Student: Which surface of the target does this antibody Fv cover?

Tutor: A mostly helical face of the cell division protein ZapA from Balneolaceae, where tyrosines and aliphatic side chains lie among many charged ones. Every structure and every effect on binding here comes from computation, not experiment.

Student: The target sequence is: MKSVKVTILGKQYPLKVEDSEEETIKRIARYVDDKFRQYKQELNKQPDTTVMSLAALAIAEELFEERKQNRELNQQEEKVMKEVNESLDDFVDEITS

The starting Fv, numbered sequentially along each chain, is: VH: QVQLQESGPGLVKPSETLSLTCTVSGFSPILNTVHWVRQAPGKGLEWLGVIIVLGATRYNTPFTSRLTISVDTSKNQFSLKLSSVTAADTAVYYCARELFGYFAHWGQGTLVTVSS VL: EIVLTQSPDFQSVTPKEKVTITCRASQSVSDYLHWYQQKPDQSPKLLIKHASTLASGIPSRFSGSGSGTDFTLTINSLEAEDAATYYCQQGKTLRTTFGQGTKLEIK

Predicted starting complex, target first:
């Protein structure tokens, strides 16, 4: 276990994580902070809470895009397996009849 | 699936306003970031500007007085207007969807020629 | 403004050769450096995102490296179809910028 400090919008958060997770949590925090700062730069009249909400929506949009692509891949895999199983059933019927 | 498609007149006279639309599908324009990029014949890519959430826009410095980028969410359309055009504005114009700083999806581009 | 400078501007190459294109940023862009391929009369096509991550459907002969200010695109064994113009682009800021481009031609 190790204490890792991450920074988001100038505030530091000490997190207790496994040694193997240190690089991952740093990358996650950097990604979130970069997105918030990018939005804050363009929406500088808005309160931080509004900027964070809009940035979170943008991050969620990308998550849902990745989930959509993953579902399509899984559905394609399921469709191929169904077609393979149907072809096998047809073959078995031919040779056992 | 994500698609972007530019449309507009292919010929515009000098001093007039160039007007283009980018029709999108497969993503919601209200929360997505769209950029306009152009390319003069035989030249490199030139960033023109961007529109993000709440309609905030940022334009490349040479274009700040002539460029307007907007969105109509009810029509799934982004628009570009470039006023007072000259022959130097002849280019292929692209719209592109940004995700996390890179352009994963591009329109096919539309050539606009500025000529008398 | 973050200026991106590519090198070389132009290169004539033989198939099967290793090709290296560099992109230097005027200030750090972390790993927000992306590479595109553009063939004549086509839209740019994303090759590499975030300095080193291969985009979907891109052949493994393409690779990218670097962070901060110095970045490299490598084509390990050039194919004839790789003749194109290549651009780097920084996405660190919303005001994105492109390099001037590197044109590869086949000898």

What does light Y32Q, in CDR-L1, do?

Tutor: Predicted affinity falls, so the starting design remains the baseline. Neither version has a reliable placement on ZapA, so contacts cannot explain the drop.

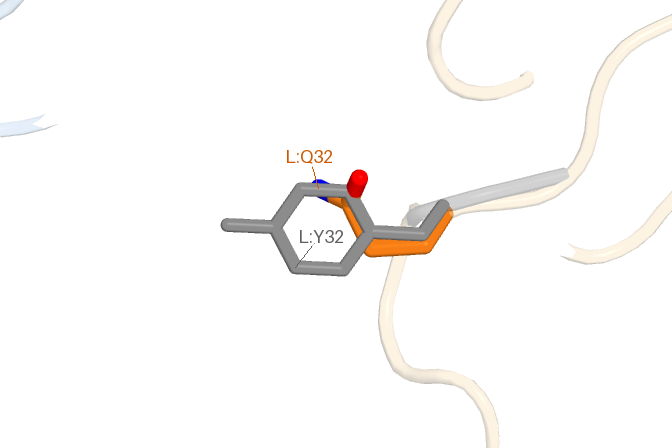
Light Y32Q, with the old binder overlaid on the new pose, the old side chain gray and the new orange; target residues, otherwise blue, are too distant to appear. In every panel, a dashed line is a polar contact in that particular model; the text follows the consensus of the predictions, so the two can differ.

Student: And light T93R, in CDR-L3?

Tutor: The swap is predicted to be neutral and is not kept. It adds length and positive charge, but the pose is uncertain before and after.

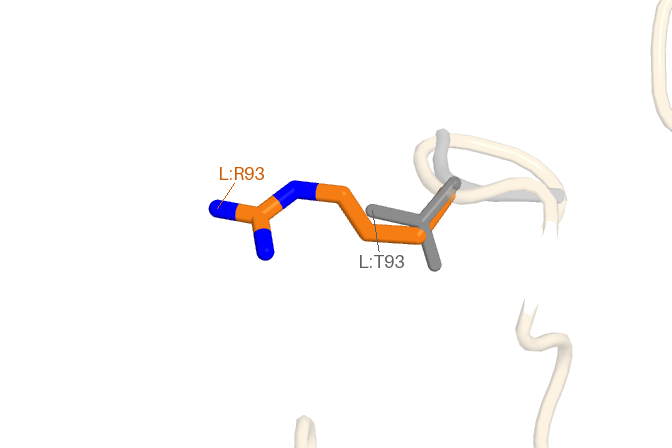
Light T93R, with the old binder overlaid on the new pose and no target residue near enough to draw.

Student: What about heavy N32K in CDR-H1, with light G91Q and T93H in CDR-L3?

Tutor: Together they are predicted to be deleterious, and the baseline stands. Each enlarges a side chain, but without a trustworthy pose no particular swap can be blamed.

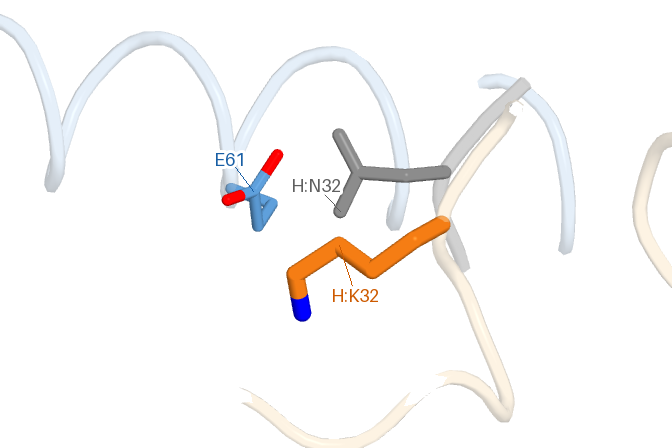
Heavy N32K, shown with target E61.

Student: Suppose heavy L31G, F100Y and Y102T come with light S30D?

Tutor: Predicted affinity falls, and the set is dropped. CDR-H1 loses a hydrophobic side chain, CDR-H3 gains a hydroxyl and loses a ring, and CDR-L1 gains a charge. The placement is still too doubtful to say which matters.

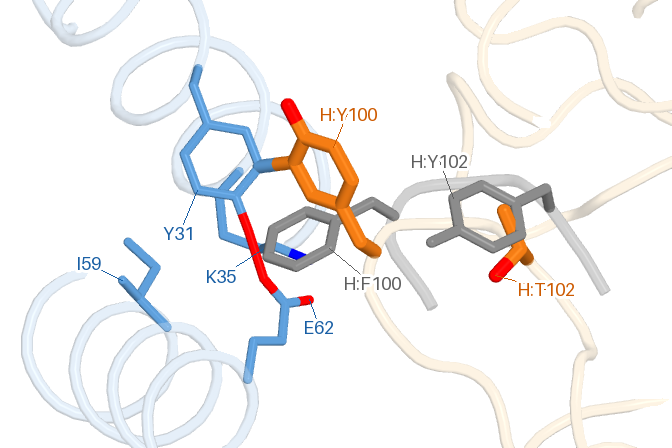
Heavy F100Y and Y102T, with target Y31, K35, I59 and E62.

Student: How does heavy T33D fare alongside light S30Y, D31Y and R95Q?

Tutor: Predicted affinity rises, and this becomes the baseline. The Fv now has a credible pose. In CDR-H1, heavy D33 forms a salt bridge with target K35 and both hydrogen-bonds to and rests against target Y39. In CDR-L1, light Y30 lies against target R30, and light Y31 against target R27. Light Q95, in CDR-L3, makes no lasting contact.

A carboxylate suits a lysine beside a tyrosine hydroxyl, and aromatic rings stack well on arginines. Either could help, but the round isolates no single swap.

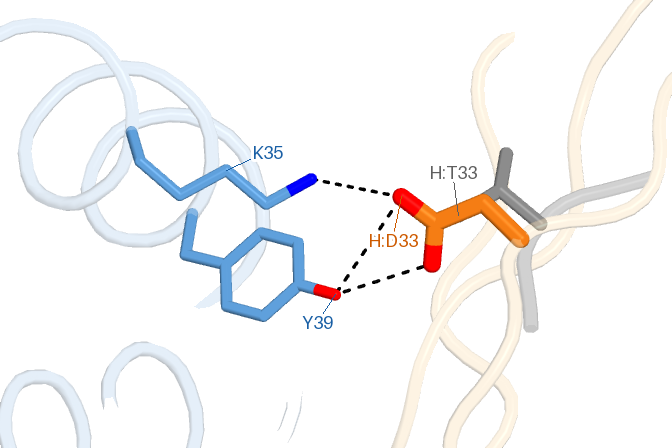
Heavy T33D, with target K35 and Y39.

Student: What happens with heavy S28F, L31Y and R97A plus light K92V?

Tutor: Predicted affinity falls sharply, so none is kept. In the baseline, heavy S28 grazes target E61, heavy L31 leans on target L57, heavy R97 in CDR-H3 forms salt bridges with target E61 and E65, and light K92 has a backbone hydrogen bond to target Q38. Afterward the whole pose is uncertain. Taking arginine away from an acidic patch is a plausible cause, though the bulkier CDR-H1 residues may contribute.

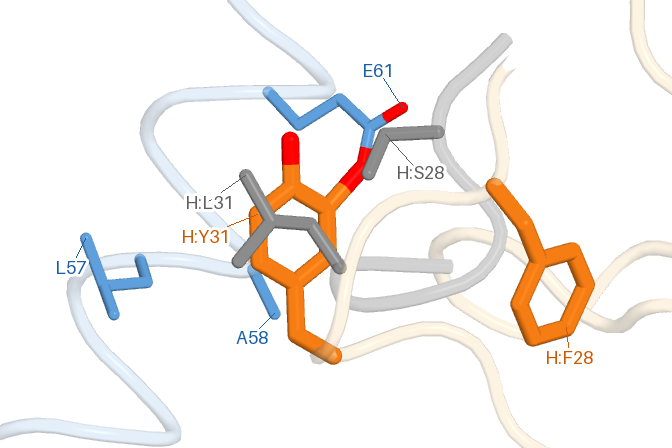
Heavy L31Y and S28F, with target L57, A58 and E61.

Student: And heavy F100I alone, in CDR-H3?

Tutor: It is predicted to be beneficial and is carried forward. Phenylalanine contacts target Y31 and E62. Isoleucine keeps those and also reaches target K35, A58 and I59, although light L94 loses touch with target Q38. The branched side chain probably settles into this recess better than a broad, flat ring. A smaller residue can meet more of the target when its shape fits.

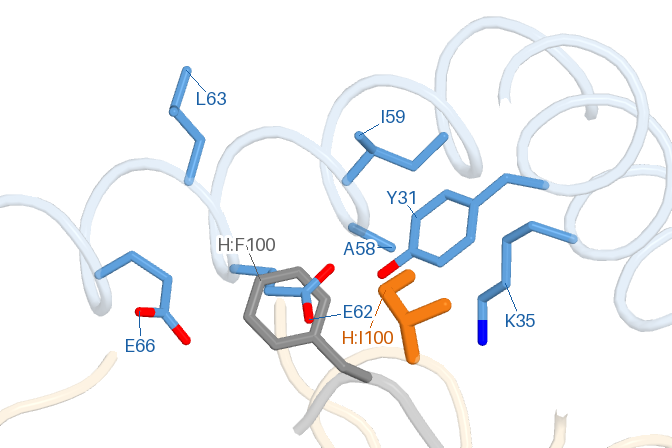
Heavy F100I, among target Y31, K35, A58, I59 and E62.

Student: What does light H50Y do in CDR-L2?

Tutor: Predicted affinity falls, so histidine stays. Both rings rest against target Y31, and tyrosine adds a hydrogen bond to target E62. The contacts do not explain the loss, but they show that an extra hydrogen bond need not improve a prediction.

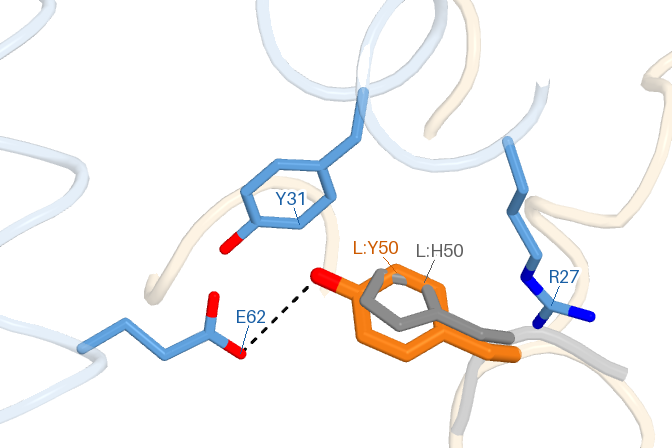
Light H50Y, with target R27, Y31 and E62.

Student: How about heavy R97H with light Y30E and Y32H?

Tutor: That combination is predicted to be strongly deleterious and is discarded. Light E30 still lies against target R30 and adds a salt bridge to it. Light H32 keeps the hydrogen bond to target D34, while its packing shifts from that residue to target Y31. Light L94 also regains target Q38.

However, heavy H97 only brushes target E61, where arginine paired with both E61 and E65, and heavy H105 loses target E65. Histidine is shorter and mostly uncharged, so the lost pairing is the likeliest cause, though it is not tested alone.

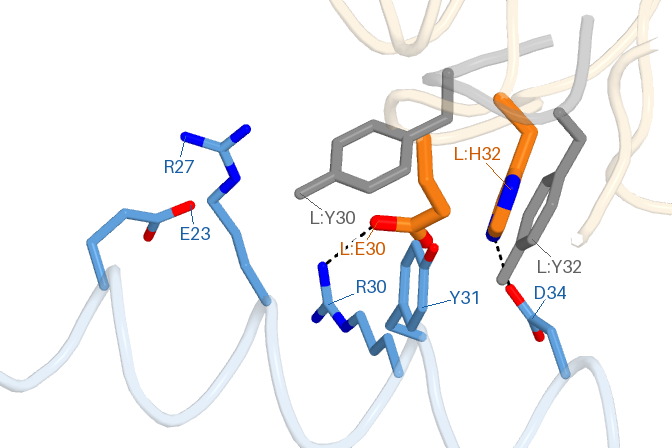
Light Y32H and Y30E, with target R27, R30, Y31 and D34.

Student: What comes of heavy V53P, in CDR-H2?

Tutor: Predicted affinity rises, and proline joins the baseline. Both residues nestle against target Y39 and L54, so no new partner accounts for the gain. Proline restricts the backbone and may hold the loop in a shape that suits this hydrophobic patch.

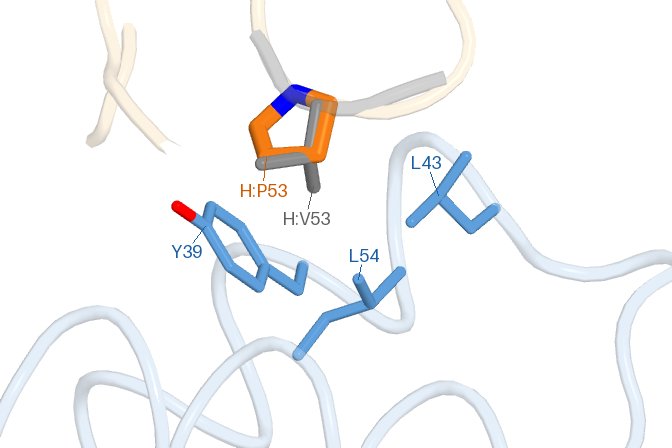
Heavy V53P, with target Y39, L43 and L54.

Student: And light Y32V?

Tutor: Predicted affinity is about unchanged, and the baseline keeps tyrosine. Valine scarcely reaches target D34, giving up tyrosine's hydrogen bond and close packing. Heavy R97 and H105 also lose target E65, and light Y31 loses a hydrogen bond to the backbone of target R27. These contacts seem dispensable here, although the earlier drop with glutamine, in a different background, warns that not every replacement is tolerated.

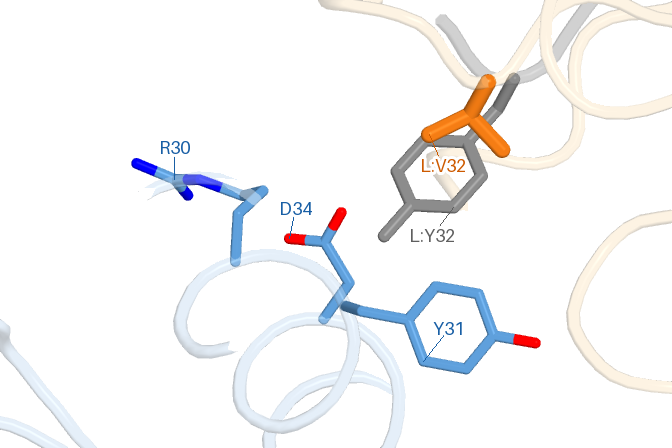
Light Y32V, with target R30, Y31 and D34.

Student: What about heavy N32A with light Y30D and S56Y?

Tutor: The set is predicted to be beneficial, and all three are kept. In CDR-L2, light S56 touches target Q69, while the longer tyrosine also lies against target E72 and hydrogen-bonds to it. Heavy A32 gives up asparagine's faint contact with target E61. Light D30 leaves target R30 and sits near target D34, a normally unfavorable meeting of like charges, but light K92 gains a salt bridge to that same aspartate.

The target E65 contacts and target R27 backbone bond lost in the previous round disappear here too. The tyrosine's reach and the new salt bridge may outweigh these costs, but the credit cannot be divided.

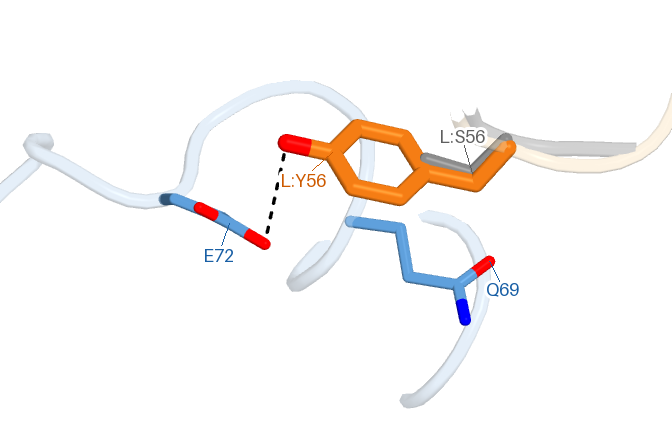
Light S56Y, with target Q69 and E72 and the old binder overlaid on the new pose.

Student: How do heavy I30V, D33F and L54N fare with light Y32N?

Tutor: Predicted affinity falls steeply, and the baseline holds. No dependable pose remains. Beforehand, heavy I30 has no stable contact, but heavy D33 engages target K35 and Y39, heavy L54 lies against target L43, Q46 and L54, and light Y32 meets target Y31 and D34. Phenylalanine cannot replace a salt bridge, and asparagine is a poor substitute for leucine on a greasy patch, so those swaps are the main suspects.

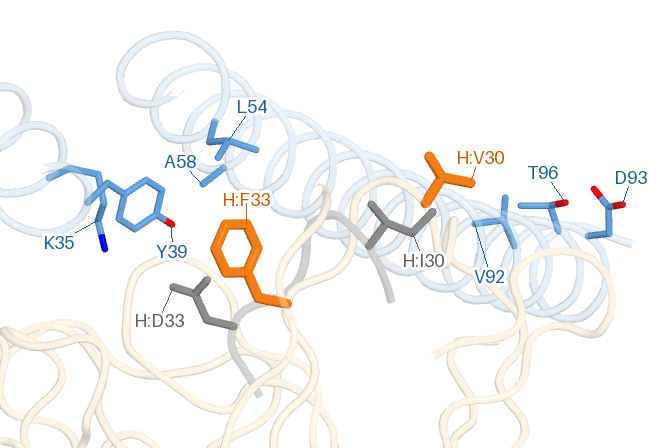
Heavy D33F and I30V, with target residues including K35, Y39, L54 and A58.

Student: What does heavy L31I do?

Tutor: It is predicted to be neutral, so leucine stays. Both isomers touch target L57, and isoleucine also meets target E61 without evident benefit. Either aliphatic shape seems adequate.

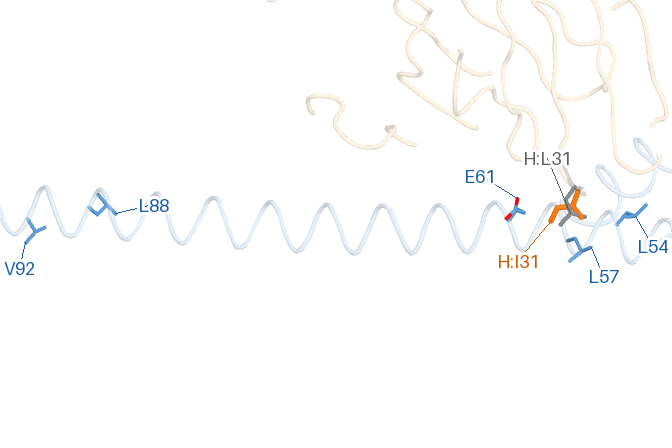
Heavy L31I, with target residues including L54, L57 and E61.

Student: And heavy I100F with light D30T and Y56S?

Tutor: Predicted affinity falls a long way, and the swaps are not kept. Heavy F100 contacts target Y31, D34 and K35, but loses isoleucine's hold on target A58, I59 and E62. Light S56 no longer engages target Q69 or E72. Light T30 removes the like-charge pairing and touches target R30, yet any benefit is outweighed. This agrees with the earlier preference for isoleucine and suggests, without proving, that light Y56 matters.

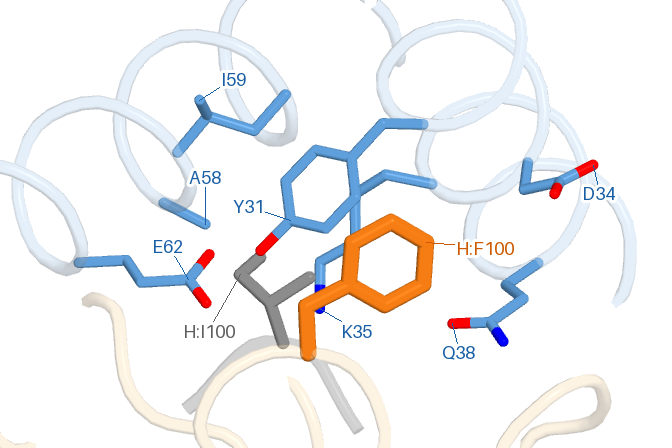
Heavy I100F, with target Y31, D34, K35, A58, I59 and E62.

Student: Which design comes out best overall?

Tutor: The baseline from the round that introduces light Y56: VH: QVQLQESGPGLVKPSETLSLTCTVSGFSPILADVHWVRQAPGKGLEWLGVIIPLGATRYNTPFTSRLTISVDTSKNQFSLKLSSVTAADTAVYYCARELIGYFAHWGQGTLVTVSS VL: EIVLTQSPDFQSVTPKEKVTITCRASQSVDYYLHWYQQKPDQSPKLLIKHASTLAYGIPSRFSGSGSGTDFTLTINSLEAEDAATYYCQQGKTLQTTFGQGTKLEIK

Relative to the start, it carries heavy N32A, T33D, V53P and F100I, and light S30D, D31Y, S56Y and R95Q. Its predicted affinity is far higher, though confidence in the modelled interface is only moderate.

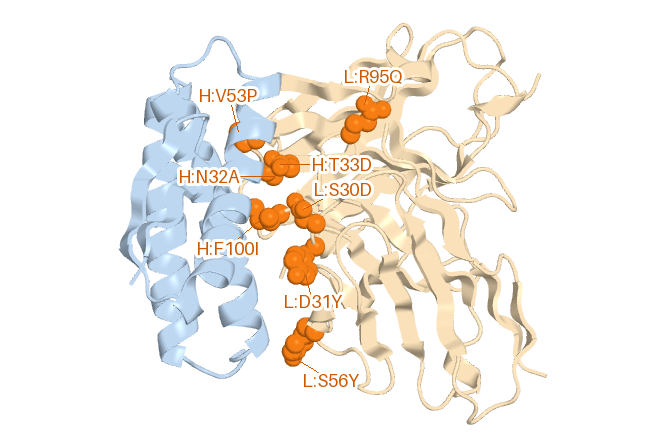
The whole final complex, with the target pale blue, the binder pale orange and side chains that differ from the start as orange spheres.

Student: So what does this target want from a binder?

Tutor: The predictions favor well-fitted hydrophobic residues surrounded by complementary charges. The clearest evidence, from single swaps, supports isoleucine at heavy 100, against target Y31, A58 and I59, and proline at heavy 53, against target Y39 and L54. Heavy I52 and L54 extend that packing to target L43, and either leucine or isoleucine at heavy 31 covers target L57.

Around these, the favored model pairs acidic heavy D33 and E98 with target K35. Basic residues meet the target's acids: heavy R58 with E42, heavy R97 with E61, light K49 with E66 and light K92 with D34. Light Y31 and Y56 lay rings against target R27 and E72, respectively. These assignments rest on contacts or grouped swaps, so they are less certain.

The predictions argue against phenylalanine at heavy 100, tyrosine at light 50, and combinations that strip the charge from heavy D33 or R97 or make heavy L54 polar.